Scientist: The target is a DUF4279 domain-containing protein from Streptomyces cinereoruber.

Target sequence: MTAVWGSVATSLTVTGAGADVQAVERALDPVRAAAEERPGMSVRYGPDEWTFTVDALFSADPDEQIAALAALVEPRIDRIGDLARSGCLVRIDVSGTLGTRERLVFSARSAERLAALGLPLSFTTLMKDGIPSEDPLAWLDPPRSS

Starting minibinder: PVAVELGAFESRRGREHVLQPAGGPEPGDHLRETSVRLPLEDPRADDPAALLRRRWRSSTDALRRVAALLRAQ

The predicted pose of the binder on its target:
């Protein structure tokens, strides 16, 4: 693997959860319960969002994150489908930071497993060092050796 | 073992993402025919939630396509 994403994380997010918090909890409580048992797994409640995350503390390997998330989501997929039909926006997100020319690499098996869930999928990337902005005050920084 | 890679780059249209079989060219102008560029967001859509849902489903379809290409090899 030529490069590894910094702070890679894989999440299941339910937006619109505030309309019926108890329905979301009933559908996803086993996921919350499993997350409480394992480092690097967490559930966050927002005003209108429920998010389960598997992060780099669990494993820095995206294949392991995907397998762990899929194992918890697959048994609940019909219940998650019910939430989506009730108007919630449900998705899986894979996120992390990348340096220039870095890539996230994960197995074809992981890709197939994610796709087989049939849920919307997003990728969220940030640059580790970002493309330098045209900062008009950059000349005030200490000069580099030349 | 066969693998999928996700790359990202900055273009005039913003941050773009490409899925492809591992070992492909750098993202950008050197895409292979097996590479799939993920759709960009359009914040001007009439129903932003519906637009995001369609875009995310397109990304899932892209992942399925790349995985299928890897199986065929």
């Amino acid at each position: 693997m030529t490069a590894v994403w910094g702070s890679v994380a894989t999440s299941l997010t339910v937006t619109g959860a505030g309309a019926d918090v108890q329905a979301v909890e009933r559908a996803l409580d086993p996921v919350r319960a499993a997350a409480e048992e394992r480092p690097g797994m967490s559930v966050r409640y927002g005003p209108d969002e429920w998010t389960f995350t598997v992060d780099a503390l669990f494993s820095a390997d995206p294949d392991e994150q995907i397998a762990a998330l899929a194992a918890l989501v697959e048994p609940r997929i019909d219940r998650i489908g019910d939430l989506a039909r009730s108007g919630c926006l449900v998705r899986i997100d894979v996120s992390g930071t990348l340096g220039t020319r870095e890539r996230l690499v994960f197995s074809a098996r992981s890709a197939e497993r994610l796709a087989a869930l049939g849920l919307p999928l997003s990728f969220t990337t940030l640059m580790k060092d970002g493309i330098p902005s045209e900062d008009p005050l950059a000349w005030l920084d200490p000069p580099r050796s030349s | 073992p066969v693998a999928v890679e996700l790359g990202a780059f900055e273009s005039r249209r913003g941050r773009e993402h490409v899925l492809q079989p591992a070992g492909g060219p750098e993202p950008g102008d050197h895409l292979r025919e097996t590479s799939v560029r993920l759709p960009l967001e359009d914040p001007r859509a009439d129903d932003p939630a519906a637009l995001l849902r369609r875009r995310w489903r397109s990304s899932t379809d892209a992942l399925r396509r790349v995985a299928a290409l890897l199986r065929a090899q």

Colleague: All structures and binding effects here are computed predictions, not laboratory measurements.

Scientist: The first step is L6Y. In the binder's first strand, L6 touches target L104 and F123.

Colleague: It is predicted to be harmless, and leucine stays. Tyrosine adds target W5 and T125, but binder R15 and H17 lose contacts with T125, perhaps an even trade.

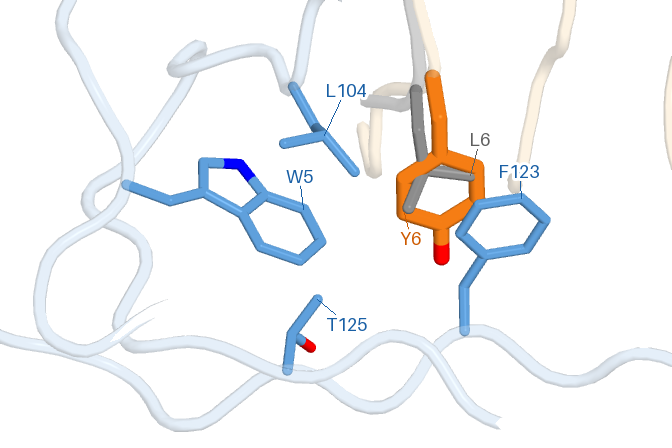
L6Y beside target W5, L104, F123 and T125, with the old side chain gray, the new orange and target residues blue. These views use one predicted model apiece and draw its polar contacts as dashes; the text goes by what most predictions agree on, which may be fewer bonds.

Scientist: What about V2P? This loop valine forms a backbone hydrogen bond with target A108.

Colleague: It is expected to enhance affinity and becomes the current lead. The bond persists and nothing new appears, so contacts don't explain the gain. Proline may stiffen the loop.

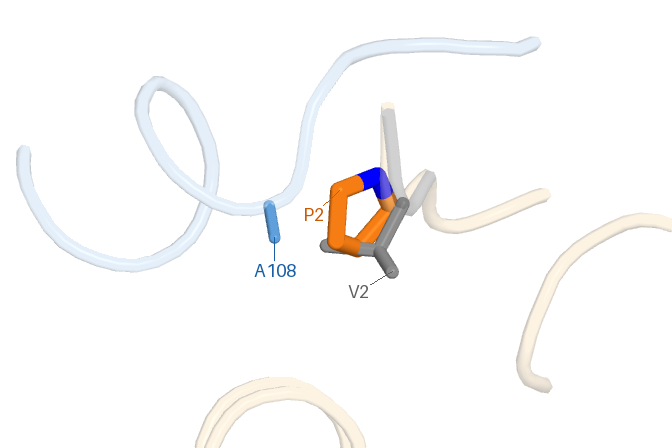
V2P beside target A108.

Scientist: And L70I, where the binder's helix meets target A108?

Colleague: It scores level with the current lead and is set aside. Isoleucine, similarly hydrophobic, keeps that contact.

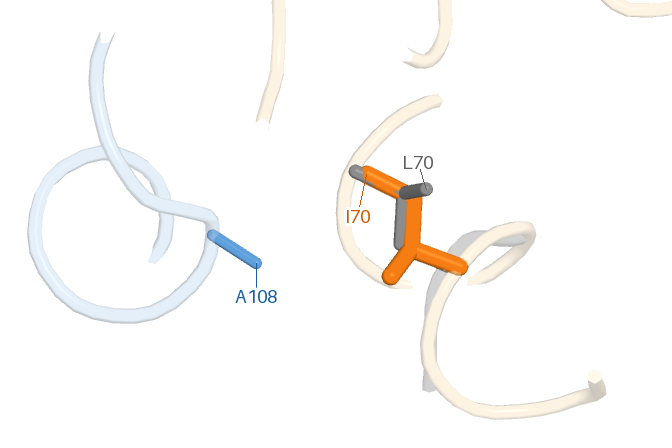
L70I beside target A108.

Scientist: Next door, binder R71 forms a salt bridge with target E112. What does R71H do?

Colleague: Predicted affinity holds, and arginine stays. Histidine hydrogen-bonds to E112, which may compensate.

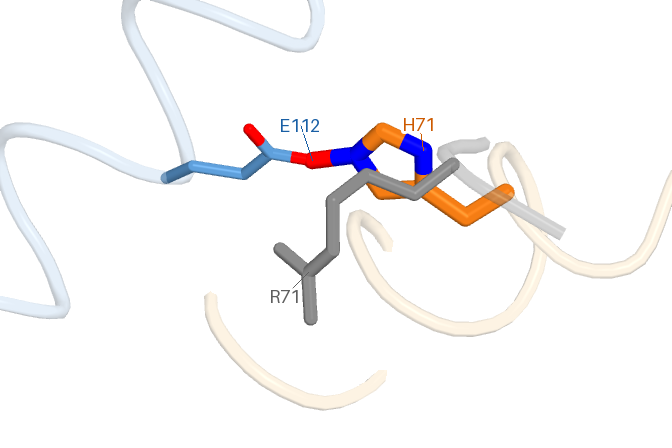
R71H beside target E112.

Scientist: A3Q and E10L come together in the first strand. A3 grazes target V105 through A108, and E10 touches target M127.

Colleague: The pair is predicted to be harmless but isn't kept. The pose shifts, with glutamine against target V105 and leucine against target W139, for no evident advantage.

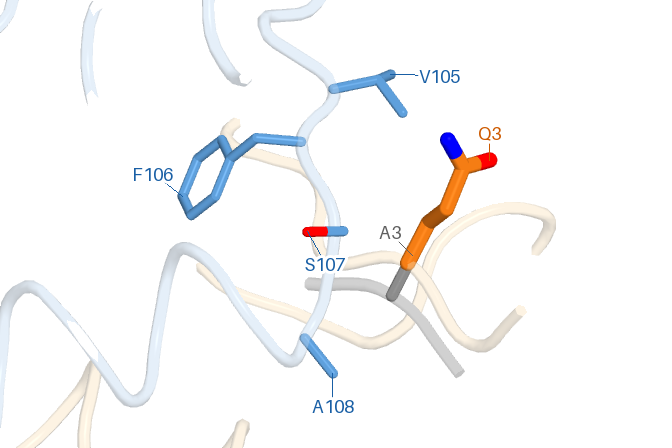
A3Q beside target V105, F106, S107 and A108.

Scientist: How about L63V? This helix leucine nestles among target F106, A111, L114 and L121.

Colleague: It scores about the same, so leucine remains. Valine touches target A111, L121 and F123, apparently preserving enough hydrophobic packing.

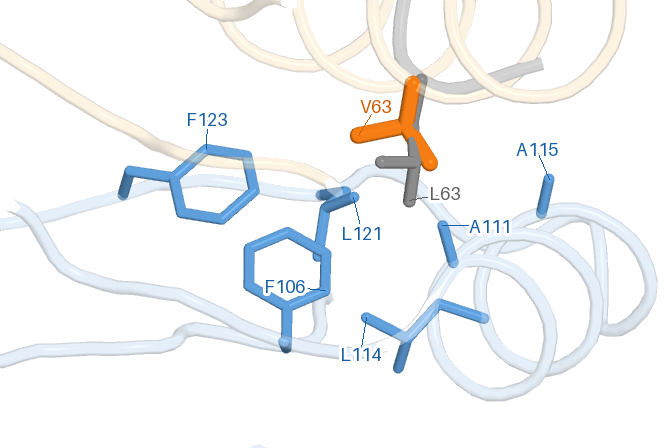
L63V among target F106, A111, L114, L121 and F123.

Scientist: Suppose that leucine changes through L63K, alongside R57E in the third strand, where arginine skims target P120?

Colleague: That scores far below the current lead and is dropped, with no reliable placement of the binder. Burying lysine's charge in a hydrophobic patch is a plausible cause, though neither mutation is isolated.

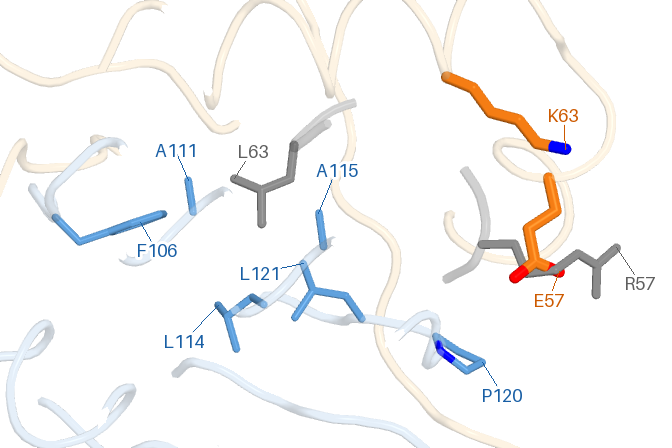
L63K and R57E overlaid on the earlier pose, near target F106, A111, L114, P120 and L121.

Scientist: E26A removes a binder loop's salt bridge to target R101. What follows?

Colleague: Little change in affinity is expected, and glutamate stays. Alanine only brushes target R103, suggesting the bridge is dispensable.

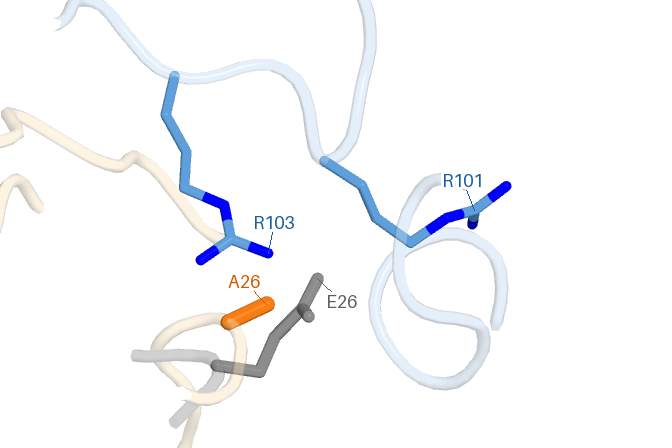
E26A near target R101 and R103.

Scientist: And L52W, at a loop leucine that hardly reaches target L89?

Colleague: It is predicted to be harmless and isn't adopted. Tryptophan finds no consistent target contact, so its bulk probably goes unused.

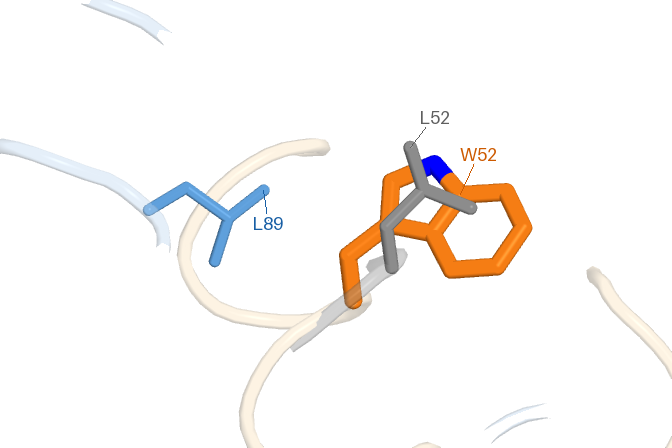
L52W near target L89.

Scientist: The next step pairs S58V with L70A. The loop serine has no stable target contact, while the helix leucine touches target A108.

Colleague: Together they are predicted to be helpful, and both enter the current lead. Valine lies against target L121 and F123, with a backbone hydrogen bond to L121, while alanine nearly loses A108. The pose shifts: binder L52 gains a backbone bond to target M127, and binder H17 loses target T125. Better strand pairing may explain the gain, but neither mutation can be credited alone.

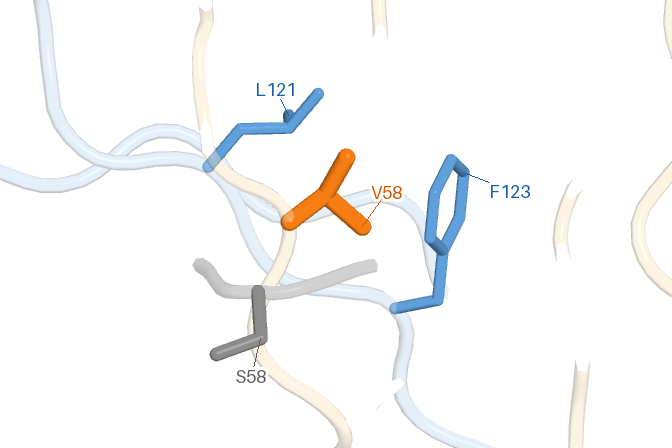
S58V beside target L121 and F123, with the old binder overlaid on the new pose.

Scientist: What of E5V? This first-strand glutamate touches target V105 and forms a salt bridge with target R103.

Colleague: It scores alongside the current lead, which keeps glutamate. Valine rests against R103, so packing may substitute for charge pairing.

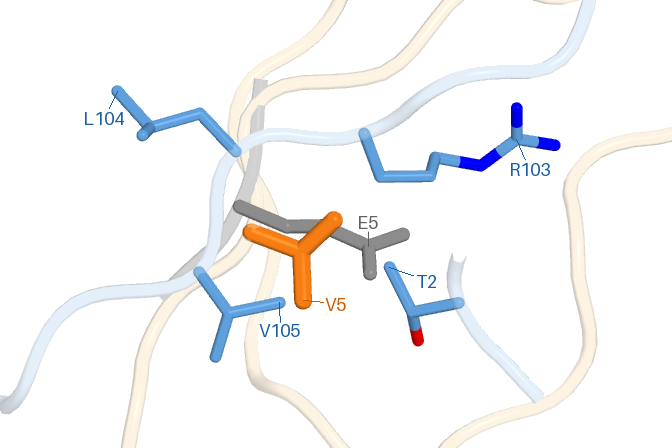
E5V near target R103, L104 and V105.

Scientist: A3H returns to the alanine grazing target V105 through A108. How does it fare?

Colleague: Expected affinity is similar, and alanine stays. Histidine contacts target V105, F106 and S107, but that extra surface seems to add little.

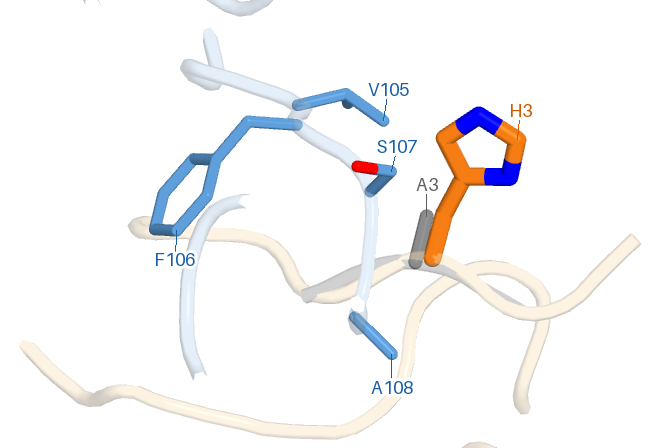
A3H beside target V105, F106, S107 and A108.

Scientist: Further along that strand comes G7V, where glycine scarcely meets target R103.

Colleague: This scores above the current lead and replaces it. Valine sits against R103, while binder A8, R15 and L19 gain contacts with target L98, M127 and F106, respectively. Valine favors strand geometry far more than glycine does, so it may steady the sheet.

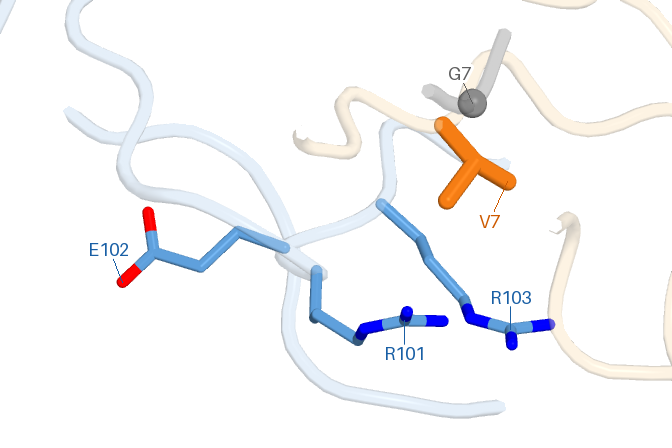
G7V near target R101, E102 and R103.

Scientist: R53E reverses a charge in the third strand, where arginine touches target T124 and L126.

Colleague: The reversal is predicted to be harmless, though it isn't carried forward. Glutamate retains only T124, suggesting that neither the positive charge nor the L126 contact is essential.

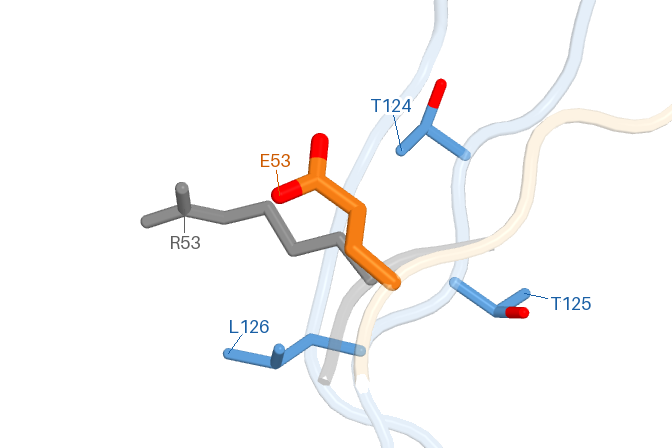
R53E beside target T124, T125 and L126.

Scientist: What about R15E with L19V in the second strand? Arginine touches target M127, and leucine target F106.

Colleague: The pair is expected to reduce affinity sharply and is discarded. No dependable binding arrangement emerges, and this step alone can't separate the two effects.

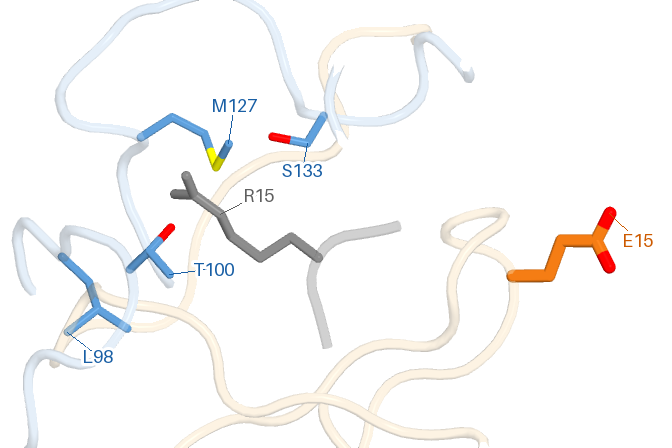
R15E overlaid on the earlier pose, near target L98, T100, M127 and S133.

Scientist: And R12W, at a loop arginine that just brushes target L140?

Colleague: It is predicted to be very harmful, so arginine stays. The binder's placement becomes uncertain, which such a slight contact doesn't explain. Tryptophan might crowd the nearby target loop, or the lost charge might matter.

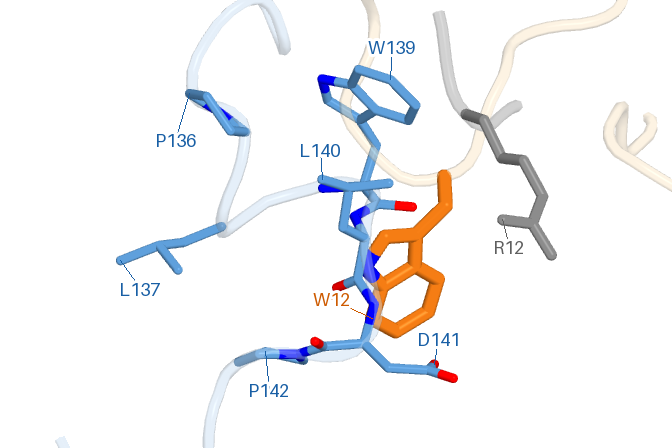
R12W overlaid on the earlier pose, near target P136, L137, W139, L140, D141 and P142.

Scientist: What does R15E do alone, replacing the arginine against target M127?

Colleague: It scores far below the current lead and is rejected, again without a trustworthy pose. This mutation suffices to account for the earlier pair's loss, leaving L19V's own effect unknown. Glutamate may lack the reach or charge that suits this site.

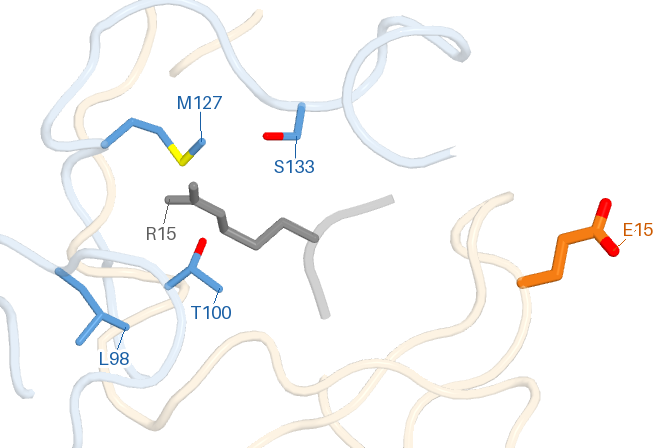
R15E alone, overlaid on the earlier pose near target L98, T100, M127 and S133.

Scientist: How about A8R with R64A? The strand alanine touches target L98, and the helix arginine hydrogen-bonds to target A115's backbone.

Colleague: Predicted affinity is about unchanged, and neither is kept. Binder R8 still touches L98, while A64 loses the bond. That bond seems dispensable, unless the mutations offset each other.

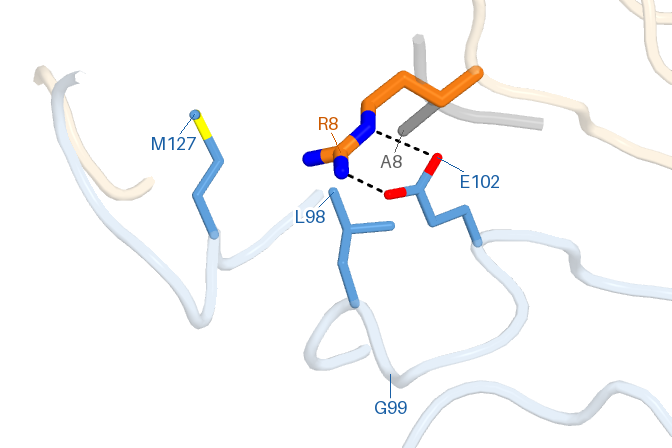
A8R near target L98, G99, E102 and M127.

Scientist: Which design ranks highest overall?

Colleague: The one carrying V2P, G7V, S58V and L70A. It scores far above the start, with a confidently predicted interface.

Its sequence: PPAVELVAFESRRGREHVLQPAGGPEPGDHLRETSVRLPLEDPRADDPAALLRRRWRVSTDALRRVAALARAQ

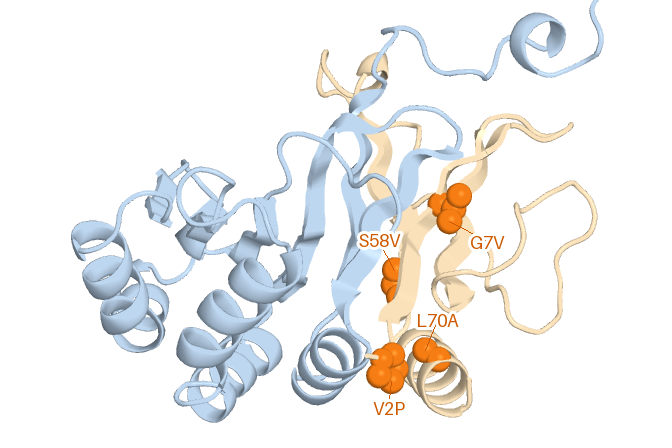
The whole final complex, with the target pale blue, the binder pale orange and side chains differing from the start as orange spheres.

Scientist: So what does this target want from a binder?

Colleague: The predictions favor backbone pairing along two target stretches. Binder P2, V4 and L6 bond to target A108, F106 and L104, while binder L52, R54, W56 and V58 bond to target M127, T125, F123 and L121. Hydrophobic side chains at binder positions 4, 6, 19, 58 and 63 cover the patch around target F106 and F123.

On the binder, they also favor proline at 2, strand-forming valine at 7, and valine at 58 together with alanine at 70. The salt bridges from positions 5, 26 and 71 each appear replaceable, and extra contacts alone often bring no predicted gain. Keep arginine at 12 and 15, avoiding tryptophan and glutamate there, respectively. Position 63 accepts leucine or valine, but avoid lysine there combined with glutamate at 57.